The target is a bacterial 6,7-dimethyl-8-ribityllumazine synthase, an enzyme of riboflavin biosynthesis. The site spans a helix bearing both charged and small nonpolar side chains, the strand beside it, and nearby loops.

Target sequence: MSEYRPEEGSFNTGKVRIAVIAARWNAEITDGLVEGAVRAFARHNIAGDAVDVFRVPGAFELPLASQRAARTGRYDAVVALGCVIRGDTPHFDYVCSETTRGIGHVSLTEDLPVAFGLLTTDNLQQSLDRSGDSHENKGEEAALTILELLTVFKQIQGAD

Starting minibinder, 64 residues: MSKEEIVRRAREYLRENGIRVEVKIRLIKEAPDDYTVYVEKWEGDKLLVVLIFRAKDGKLERIN

Structure prediction before any mutation:
């Protein structure tokens, strides 16, 4: 039933630099998220040295790493990618909620878009379904969110 | 065109165009018999998309 998808829209971001920050925990999943994000950027002509990729141990480290990237002044946006599966840690709910809150906080305090590509799932298969070679990839979704947001920001600033 | 044939043609393109670096070829289904094809290379933690093709209607066309 996923036999057809409409073409995604175009985005007018201008020349931008992106930091992709991905957790190592659940690496098979998070590598897939990075692939989804980078592919999405590449098909919209944001590739090569315009996209830097950094790794952190786990989802809990995503907010501070995103803040550090934002504070360099080198990036127009951050894509934060991670995966927490129920059962990985007795602190599942806490990690998920604090990571989510932290990313939102960084984005507002640094005045910089930080796309949130954290998979929080009940089992491995749910994460695999959202990190593979398909348009269901959460990393792709996060990247497209960044592209759309940057386009809207240009409109808000009055740039064409 | 099968996924196997798409991969074969993409690798022929790489050879014909002198692209000899080790790469992985990944296919994203757009619709029946319609794929976007990514030629990817990992350099440490950095993923590079080297080429992008569209495989549709029995044709493989570079789109980047």
């Amino acid at each position: 039933m996923s036999e057809y998808r409409p073409e995604e829209g175009s985005f007018n971001t201008g020349k931008v630099r992106i930091a992709v920050i991905a957790a190592r925990w659940n690496a098979e999943i998070t590598d897939g998220l990075v692939e989804g994000a980078v592919r999405a950027f590449a098909r919209h002509n944001i590739a090569g040295d315009a996209v830097d990729v950094f790794r952190v141990p786990g989802a809990f480290e995503l907010p501070l790493a995103s803040q550090r990237a934002a504070r360099t002044g080198r990036y127009d946006a951050v894509v934060a990618l991670g995966c927490v599966i129920r059962g990985d840690t007795p602190h599942f709910d806490y990690v998920c909620s604090e990571t989510t809150r932290g990313i939102g906080h960084v984005s507002l305090t640094e005045d910089l878009p930080v796309a949130f590509g954290l998979l929080t799932t009940d089992n491995l298969q749910q994460s695999l379904d959202r990190s593979g070679d398909s348009h269901e990839n959460k990393g792709e979704e996060a990247a497209l969110t960044i592209l759309e947001l940057l386009t809207v920001f240009k409109q808000i600033q009055g740039a064409d | 065109m099968s996924k196997e044939e798409i991969v074969r043609r993409a690798r022929e393109y790489l050879r014909e165009n002198g692209i000899r670096v080790e790469v992985k070829i990944r296919l994203i289904k757009e619709a029946p018999d319609d794929y976007t094809v990514y030629v990817e290379k990992w350099e440490g933690d950095k993923l590079l998309v080297v080429l992008i093709f569209r495989a549709k209607d029995g044709k493989l066309e570079r789109i980047n």

The binder lays three strands against this site, across the target helix that runs through Val34 to Arg43. All structures and binding changes here are computed predictions, not experimental observations. Each mutant is made from the baseline, the best design up to that point.

## Mutant 1: L47F

Binder Leu47, on the third strand, rests against target Glu35 and Val38. Carrying L47F, the binder is predicted to outperform the starting design, and it becomes the baseline.

Phe47 touches the same residues, so its larger ring probably covers them more fully. This apparently outweighs the loss of the salt bridge from binder Arg26 to target Glu35 and the hydrogen bond from binder Lys46 to the backbone of target Gly48.

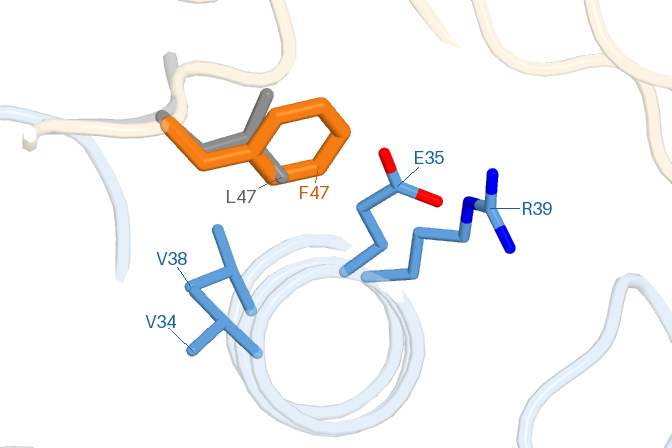
L47F beside target Val34, Glu35, Val38 and Arg39, with the old side chain gray, the new one orange and target residues blue. Only one of the repeated predictions is pictured each time, with dashes for its possible hydrogen bonds; the text counts only contacts that most of the models share.

## Mutant 2: I52V

Further along that strand, binder Ile52 lies against target Ala42 and Arg43. Under I52V, predicted affinity drops sharply.

Val52 keeps both partners but, being a carbon smaller, may fit them more loosely. Elsewhere, binder Trp42 loses contact with target Asp31 and Val34, which could add to the cost.

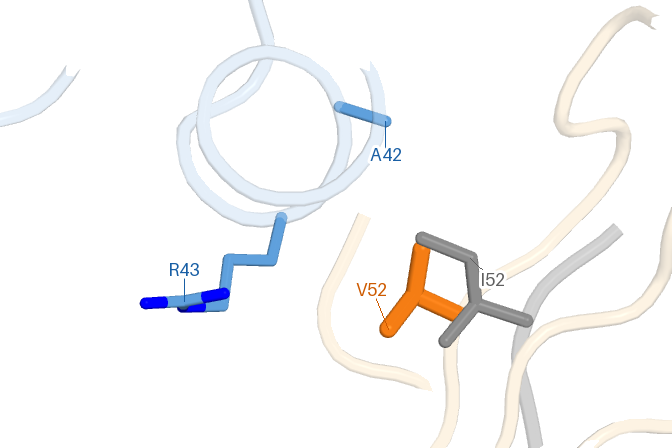
I52V beside target Ala42 and Arg43.

## Mutant 3: L51F

Binder Leu51, also on the third strand, has no lasting contact with the target. As a variant of the baseline, L51F is predicted to be a much weaker binder.

Phe51 has none either, but binder Val49 comes away from target Val38, and binder Ile52 from target Arg43. The bulkier ring may disturb how the strand sits.

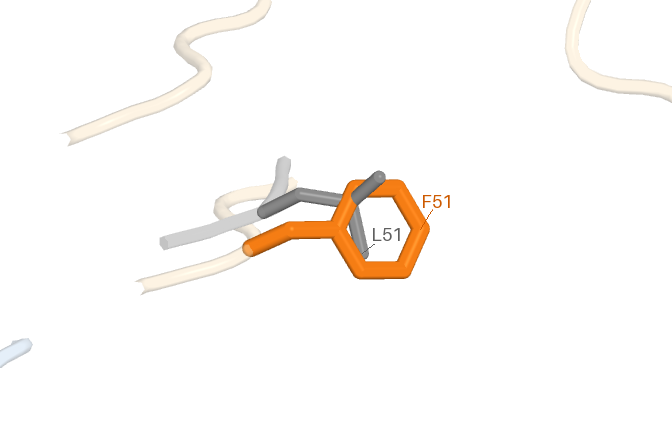
L51F, with no target residue close enough to draw.

## Mutant 4: K29P, E40L, D45N, F47L

Binder Lys29, on the first strand, grazes the target's Asp133 to His135 loop. Binder Glu40, on the second, pairs with target Arg39 but lies near the like charge of Glu35. In a binder loop, Asp45 pairs with target Arg24 and touches Arg55, while binder Phe47 covers target Glu35 and Val38. With all four mutations, the modelled complex binds more tightly, and this mutant becomes the baseline.

The pose shifts. Binder Asn45 makes a backbone-to-backbone hydrogen bond with target Val53, and binder Leu40 settles against target Glu35, which gains salt bridges to binder Lys24 and Arg26. The binder's Pro29 and restored Leu47 keep their predecessors' partners. Removing an acid beside target Glu35 plausibly helps, though no single mutation can be credited from this result.

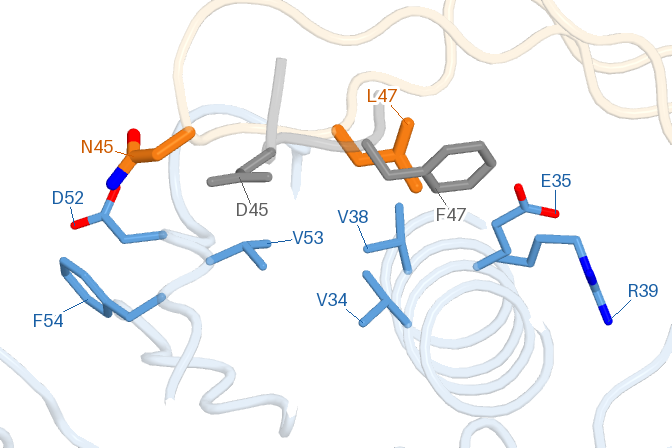
F47L and D45N with target Val34, Glu35, Val38, Arg39 and Asp52 to Phe54.

## Mutant 5: Y38W

Binder Tyr38, on the second strand, leans on target Arg39 and hydrogen-bonds to Arg43. The Y38W mutant is predicted to be a stronger binder than the baseline and replaces it.

Trp38 trades the hydrogen bond for packing across target Arg39, Ala42 and Arg43. Its broad ring likely suits the surface formed by the alanine and the arginines' hydrocarbon stems. The gain comes despite binder Lys24 losing its salt bridge to target Glu35.

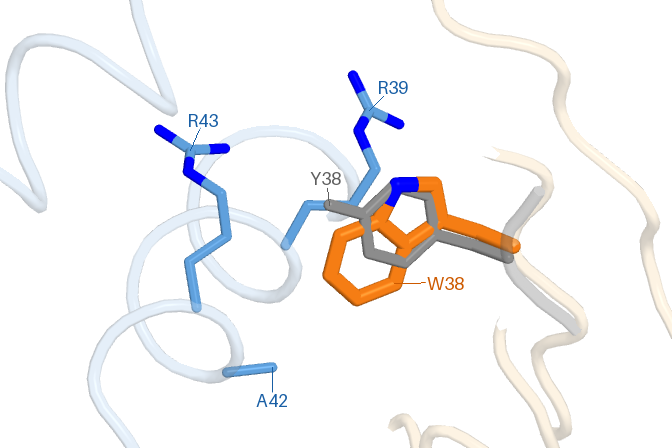
Y38W with target Arg39, Ala42 and Arg43.

## Mutant 6: N45D

Binder Asn45 bonds through its backbone to target Val53. Calculations indicate that N45D strongly disfavors complex formation.

The mutant cannot be placed reliably on the target. Aspartate was tolerated here before the pose shifted, so the trouble may be specific to the present arrangement, where its charge would lie near target Asp52.

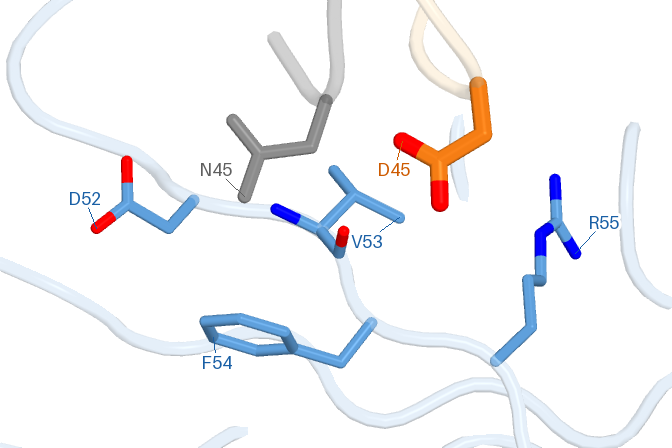
N45D laid onto the baseline pose, with target Asp52 to Arg55.

## Mutant 7: L27D, I28V, E30P, K46Q

Binder Leu27 grazes target Asp133, and binder Ile28 nestles between target Arg39 and the Asp133 to His135 loop. Binder Glu30 pairs with target Arg5 and hydrogen-bonds to His135. On the third strand, binder Lys46 engages target Asp49 and Asp52. With these four mutations, the binder is predicted to fall far short of the baseline.

No dependable pose emerges. Lost salt bridges and a proline in the first strand are possible causes that cannot be separated here.

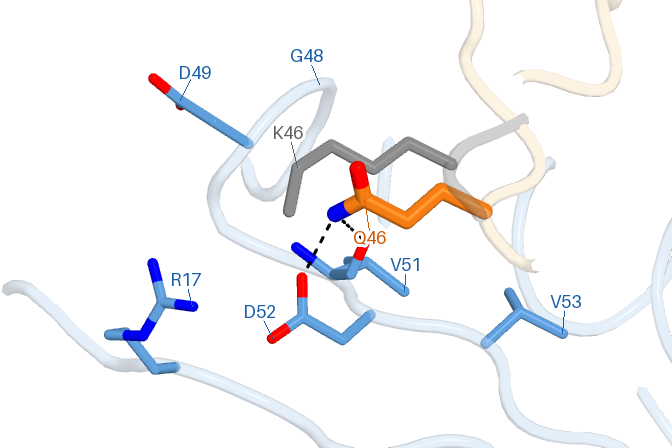
K46Q with target Arg17, Asp49, Asp52 and their neighbors.

## Mutant 8: K46I

Binder Lys46 forms a salt bridge with target Asp52 and a hydrogen bond to the backbone of Asp49, despite the nearby positive charge of target Arg17. Under K46I, computed affinity falls steeply.

The binder's placement becomes uncertain. Isoleucine's side chain can make neither polar interaction, which likely explains the loss.

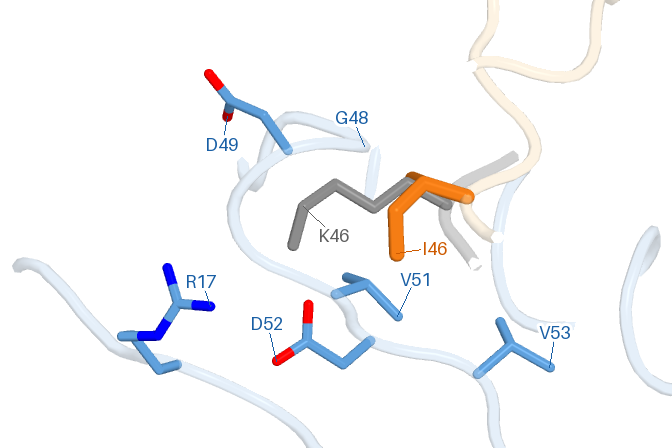
K46I laid onto the baseline pose, near target Arg17, Asp49 and Asp52.

## Mutant 9: I28P

Binder Ile28 contacts target Arg39, Asp133, Ser134 and His135. I28P is expected to make a far weaker binder of the baseline.

Pro28 only brushes target Asp133, and binder Glu30 loses its hydrogen bond to target His135. Binder Leu27 and Pro29 gain contacts with the same loop, but these seem not to replace the isoleucine's packing.

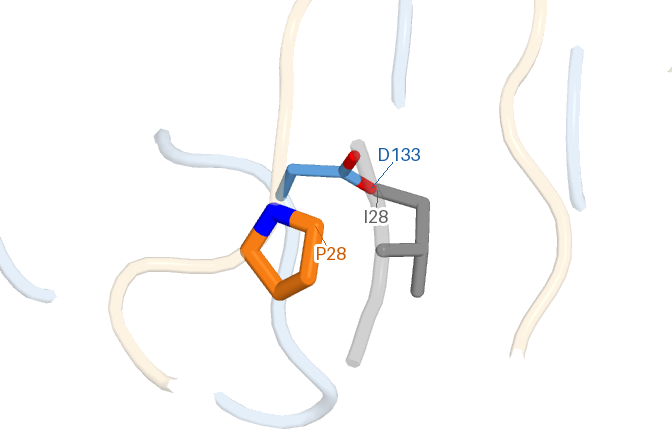
I28P near target Asp133, with the old binder laid onto the new pose.

## Mutant 10: P29Y, N45R, L48H, V49F

Binder Pro29 skims the target's Asp133 loop, and binder Asn45 bonds to target Val53. Binder Leu48 rests on target Gly48 and Asp49, while binder Val49 scarcely reaches target Val38 and Ala42. The mutant complex is predicted to bind much less tightly than the baseline.

Binder Tyr29 gains a backbone hydrogen bond with target Asp133, and binder Phe49 lies against the target helix. Binder Arg45 keeps the backbone bond and adds packing, while binder His48 retains only target Asp49. These mostly richer contacts do not explain the loss.

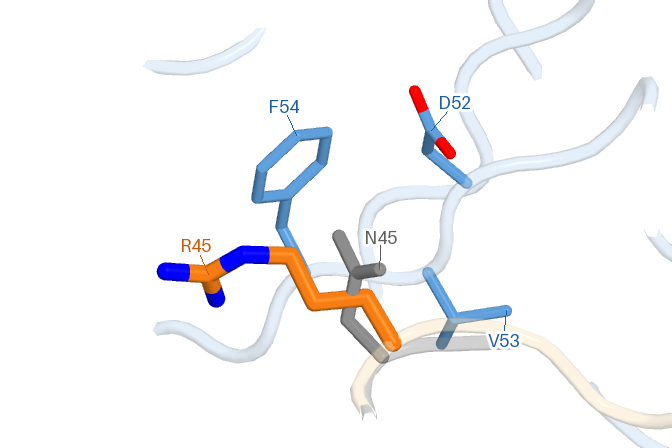
N45R with target Asp52, Val53 and Phe54.

## Mutant 11: I28A, E30V, L47H, R54Y

Binder Ile28 and Glu30 hold the target loop at His135, binder Leu47 covers target Glu35 and Val38, and binder Arg54 lightly touches target Tyr4. This mutant is modelled as a far weaker binder than the baseline.

Its pose is too uncertain to read. Three established contact residues change at once, and any of them could contribute.

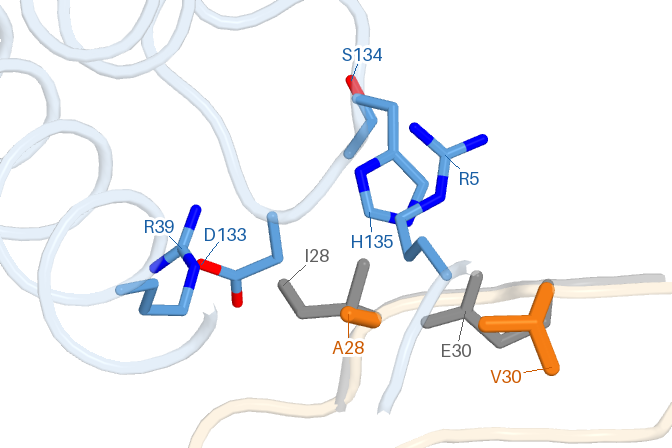
I28A and E30V laid onto the baseline pose, with target Arg5, Arg39 and Asp133 to His135.

## Mutant 12: I28R

Binder Ile28 offers a nonpolar surface to target Arg39 and the Asp133 loop. By calculation, I28R heavily disfavors binding.

Arg28 reaches target Glu140 for a salt bridge but approaches the positive charges of target Arg5 and Arg43, and of the old packing partners only target His135 remains. Binder Glu30 also lets go of that histidine. Repulsion and lost packing probably outweigh the new ion pair.

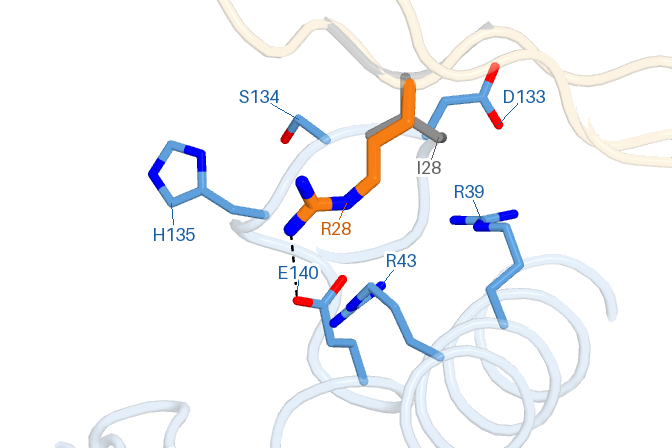
I28R with target Arg39, Arg43, Asp133 to His135 and Glu140.

## Mutant 13: I28Y, K46R, I52L, R54K

Binder Ile28 sits against the target's Asp133 loop, and binder Lys46 pairs with target Asp52. Binder Ile52 now rests on target Tyr4, which binder Arg54 just reaches. Carrying all four mutations, the binder is predicted to underperform the baseline.

Binder Tyr28 adds hydrogen bonds to target Glu140 and the His135 backbone, and binder Arg46 preserves the salt bridge. However, binder Leu52 and Lys54 make no lasting contact, and binder Glu30 releases target His135. These losses may tip the balance.

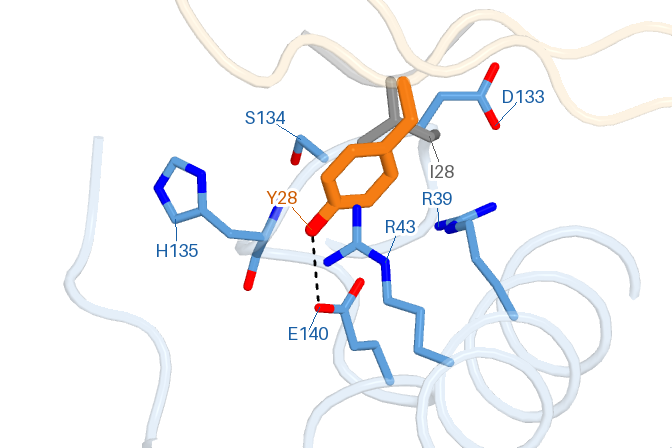
I28Y with target Arg39, Arg43, Asp133 to His135 and Glu140.

## Mutant 14: L27R, I28A, W38Q, K46W

Binder Leu27 is peripheral, whereas binder Ile28, Trp38 and Lys46 engage the target's Asp133 loop, helix and Asp52, respectively. Under these mutations, predicted affinity goes far down.

No reliable pose is found, plausibly because three separate parts of the interface are disrupted together.

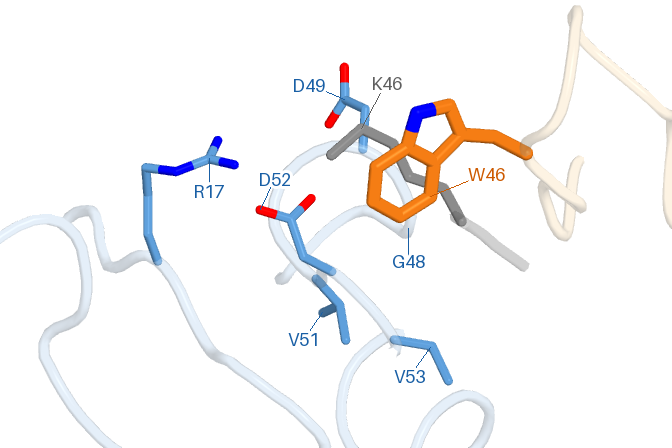
K46W laid onto the baseline pose, near target Arg17, Asp49 and Asp52.

## Mutant 15: R26N, N45Q, K46I, L48A

Binder Arg26 pairs with target Glu35 and touches Asp133, while binder Asn45, Lys46 and Leu48 line the target stretch from Gly48 to Val53. This variant of the baseline is computed to be a much weaker binder.

Its position on the target is unresolved. K46I alone already gives a large predicted loss, so little can be concluded about the other three mutations.

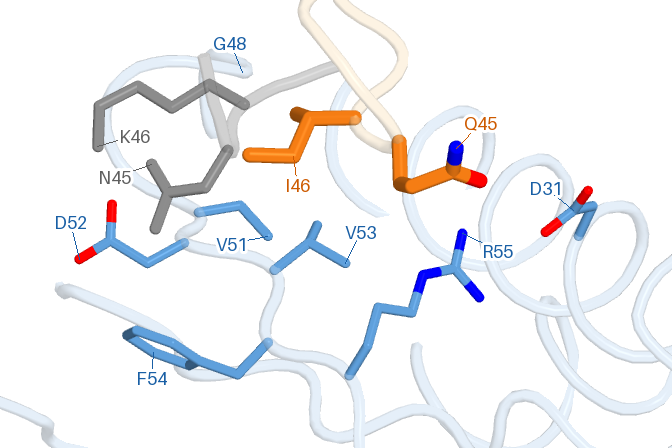
K46I and N45Q laid onto the baseline pose, with target Asp31, Gly48 and Val51 to Arg55.

## Mutant 16: K24E

Binder Lys24, on the first strand, makes only marginal contact with target Glu35. The K24E complex is predicted to bind far less tightly than the baseline.

There is no trustworthy pose to inspect, but a new acid facing target Glu35 would likely be repelled. Charge can matter even where direct contact is slight.

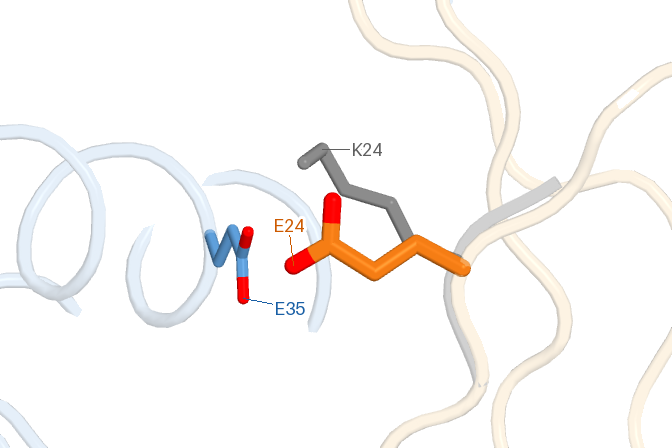
K24E laid onto the baseline pose, beside target Glu35.

## Mutant 17: L27I

Binder Leu27 only grazes target Asp133. The L27I mutant is about the same as the baseline in predicted binding and is not carried forward.

Ile27 makes the same faint contact, as seems reasonable for a conservative swap at the edge of the interface.

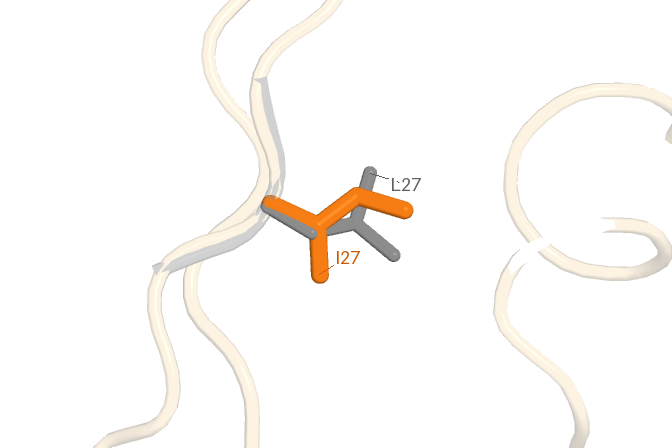
L27I, with no target residue near enough to draw.

## Mutant 18: K46H

Binder Lys46 reaches both the backbone of target Asp49 and the side chain of target Asp52. Calculations indicate that K46H strongly disfavors complex formation.

His46 still touches both residues and hydrogen-bonds to target Asp52 and the Val51 backbone, but the salt bridge is gone. Histidine is shorter and mostly neutral, which suggests that this position needs a long, positively charged side chain.

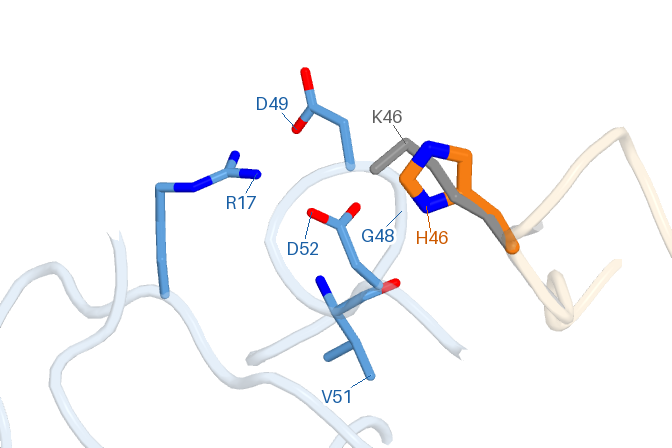
K46H with target Arg17, Gly48, Asp49, Val51 and Asp52.

## Final design

The best design is mutant 5, which differs from the start by K29P, Y38W, E40L and D45N. It is predicted to bind far better than the starting design, and its interface is modelled with confidence.

Final sequence: MSKEEIVRRAREYLRENGIRVEVKIRLIPEAPDDYTVWVLKWEGNKLLVVLIFRAKDGKLERIN

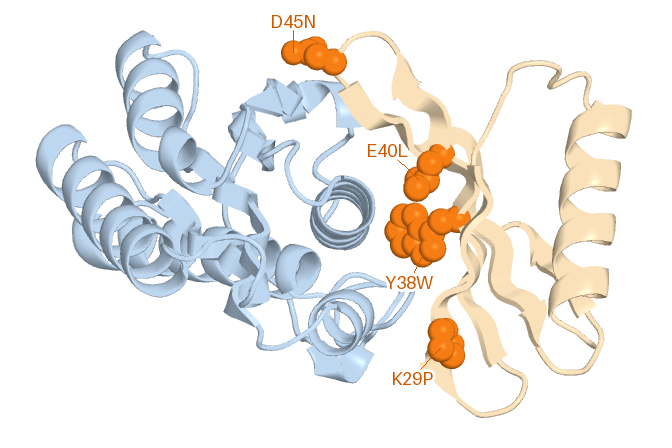
The final complex, with the target pale blue, the binder pale orange and side chains that differ from the start as orange spheres.

## What the target wants

Over the target helix, the predictions favor nonpolar cover: a broad aromatic at binder position 38, accompanied in the best design by Leu40, Trp42 and Leu47. Against the target's Asp133 to His135 loop, they favor the branched hydrophobic side chain of binder Ile28, with binder Glu30 reaching target His135 and Arg5. Along the target strand, they favor neutral Asn over Asp at binder position 45, and a long cation at position 46 to pair with target Asp52. Target Glu35 is best faced by positive residues such as binder Lys24 and Arg26.

The predictions argue against acids at binder positions 24 and 45, proline or arginine at 28, and uncharged replacements at 46. In the earlier pose, they also disfavor valine at 52 and phenylalanine at 51. Extra contacts do not by themselves improve predicted binding, especially when they displace existing packing or salt bridges.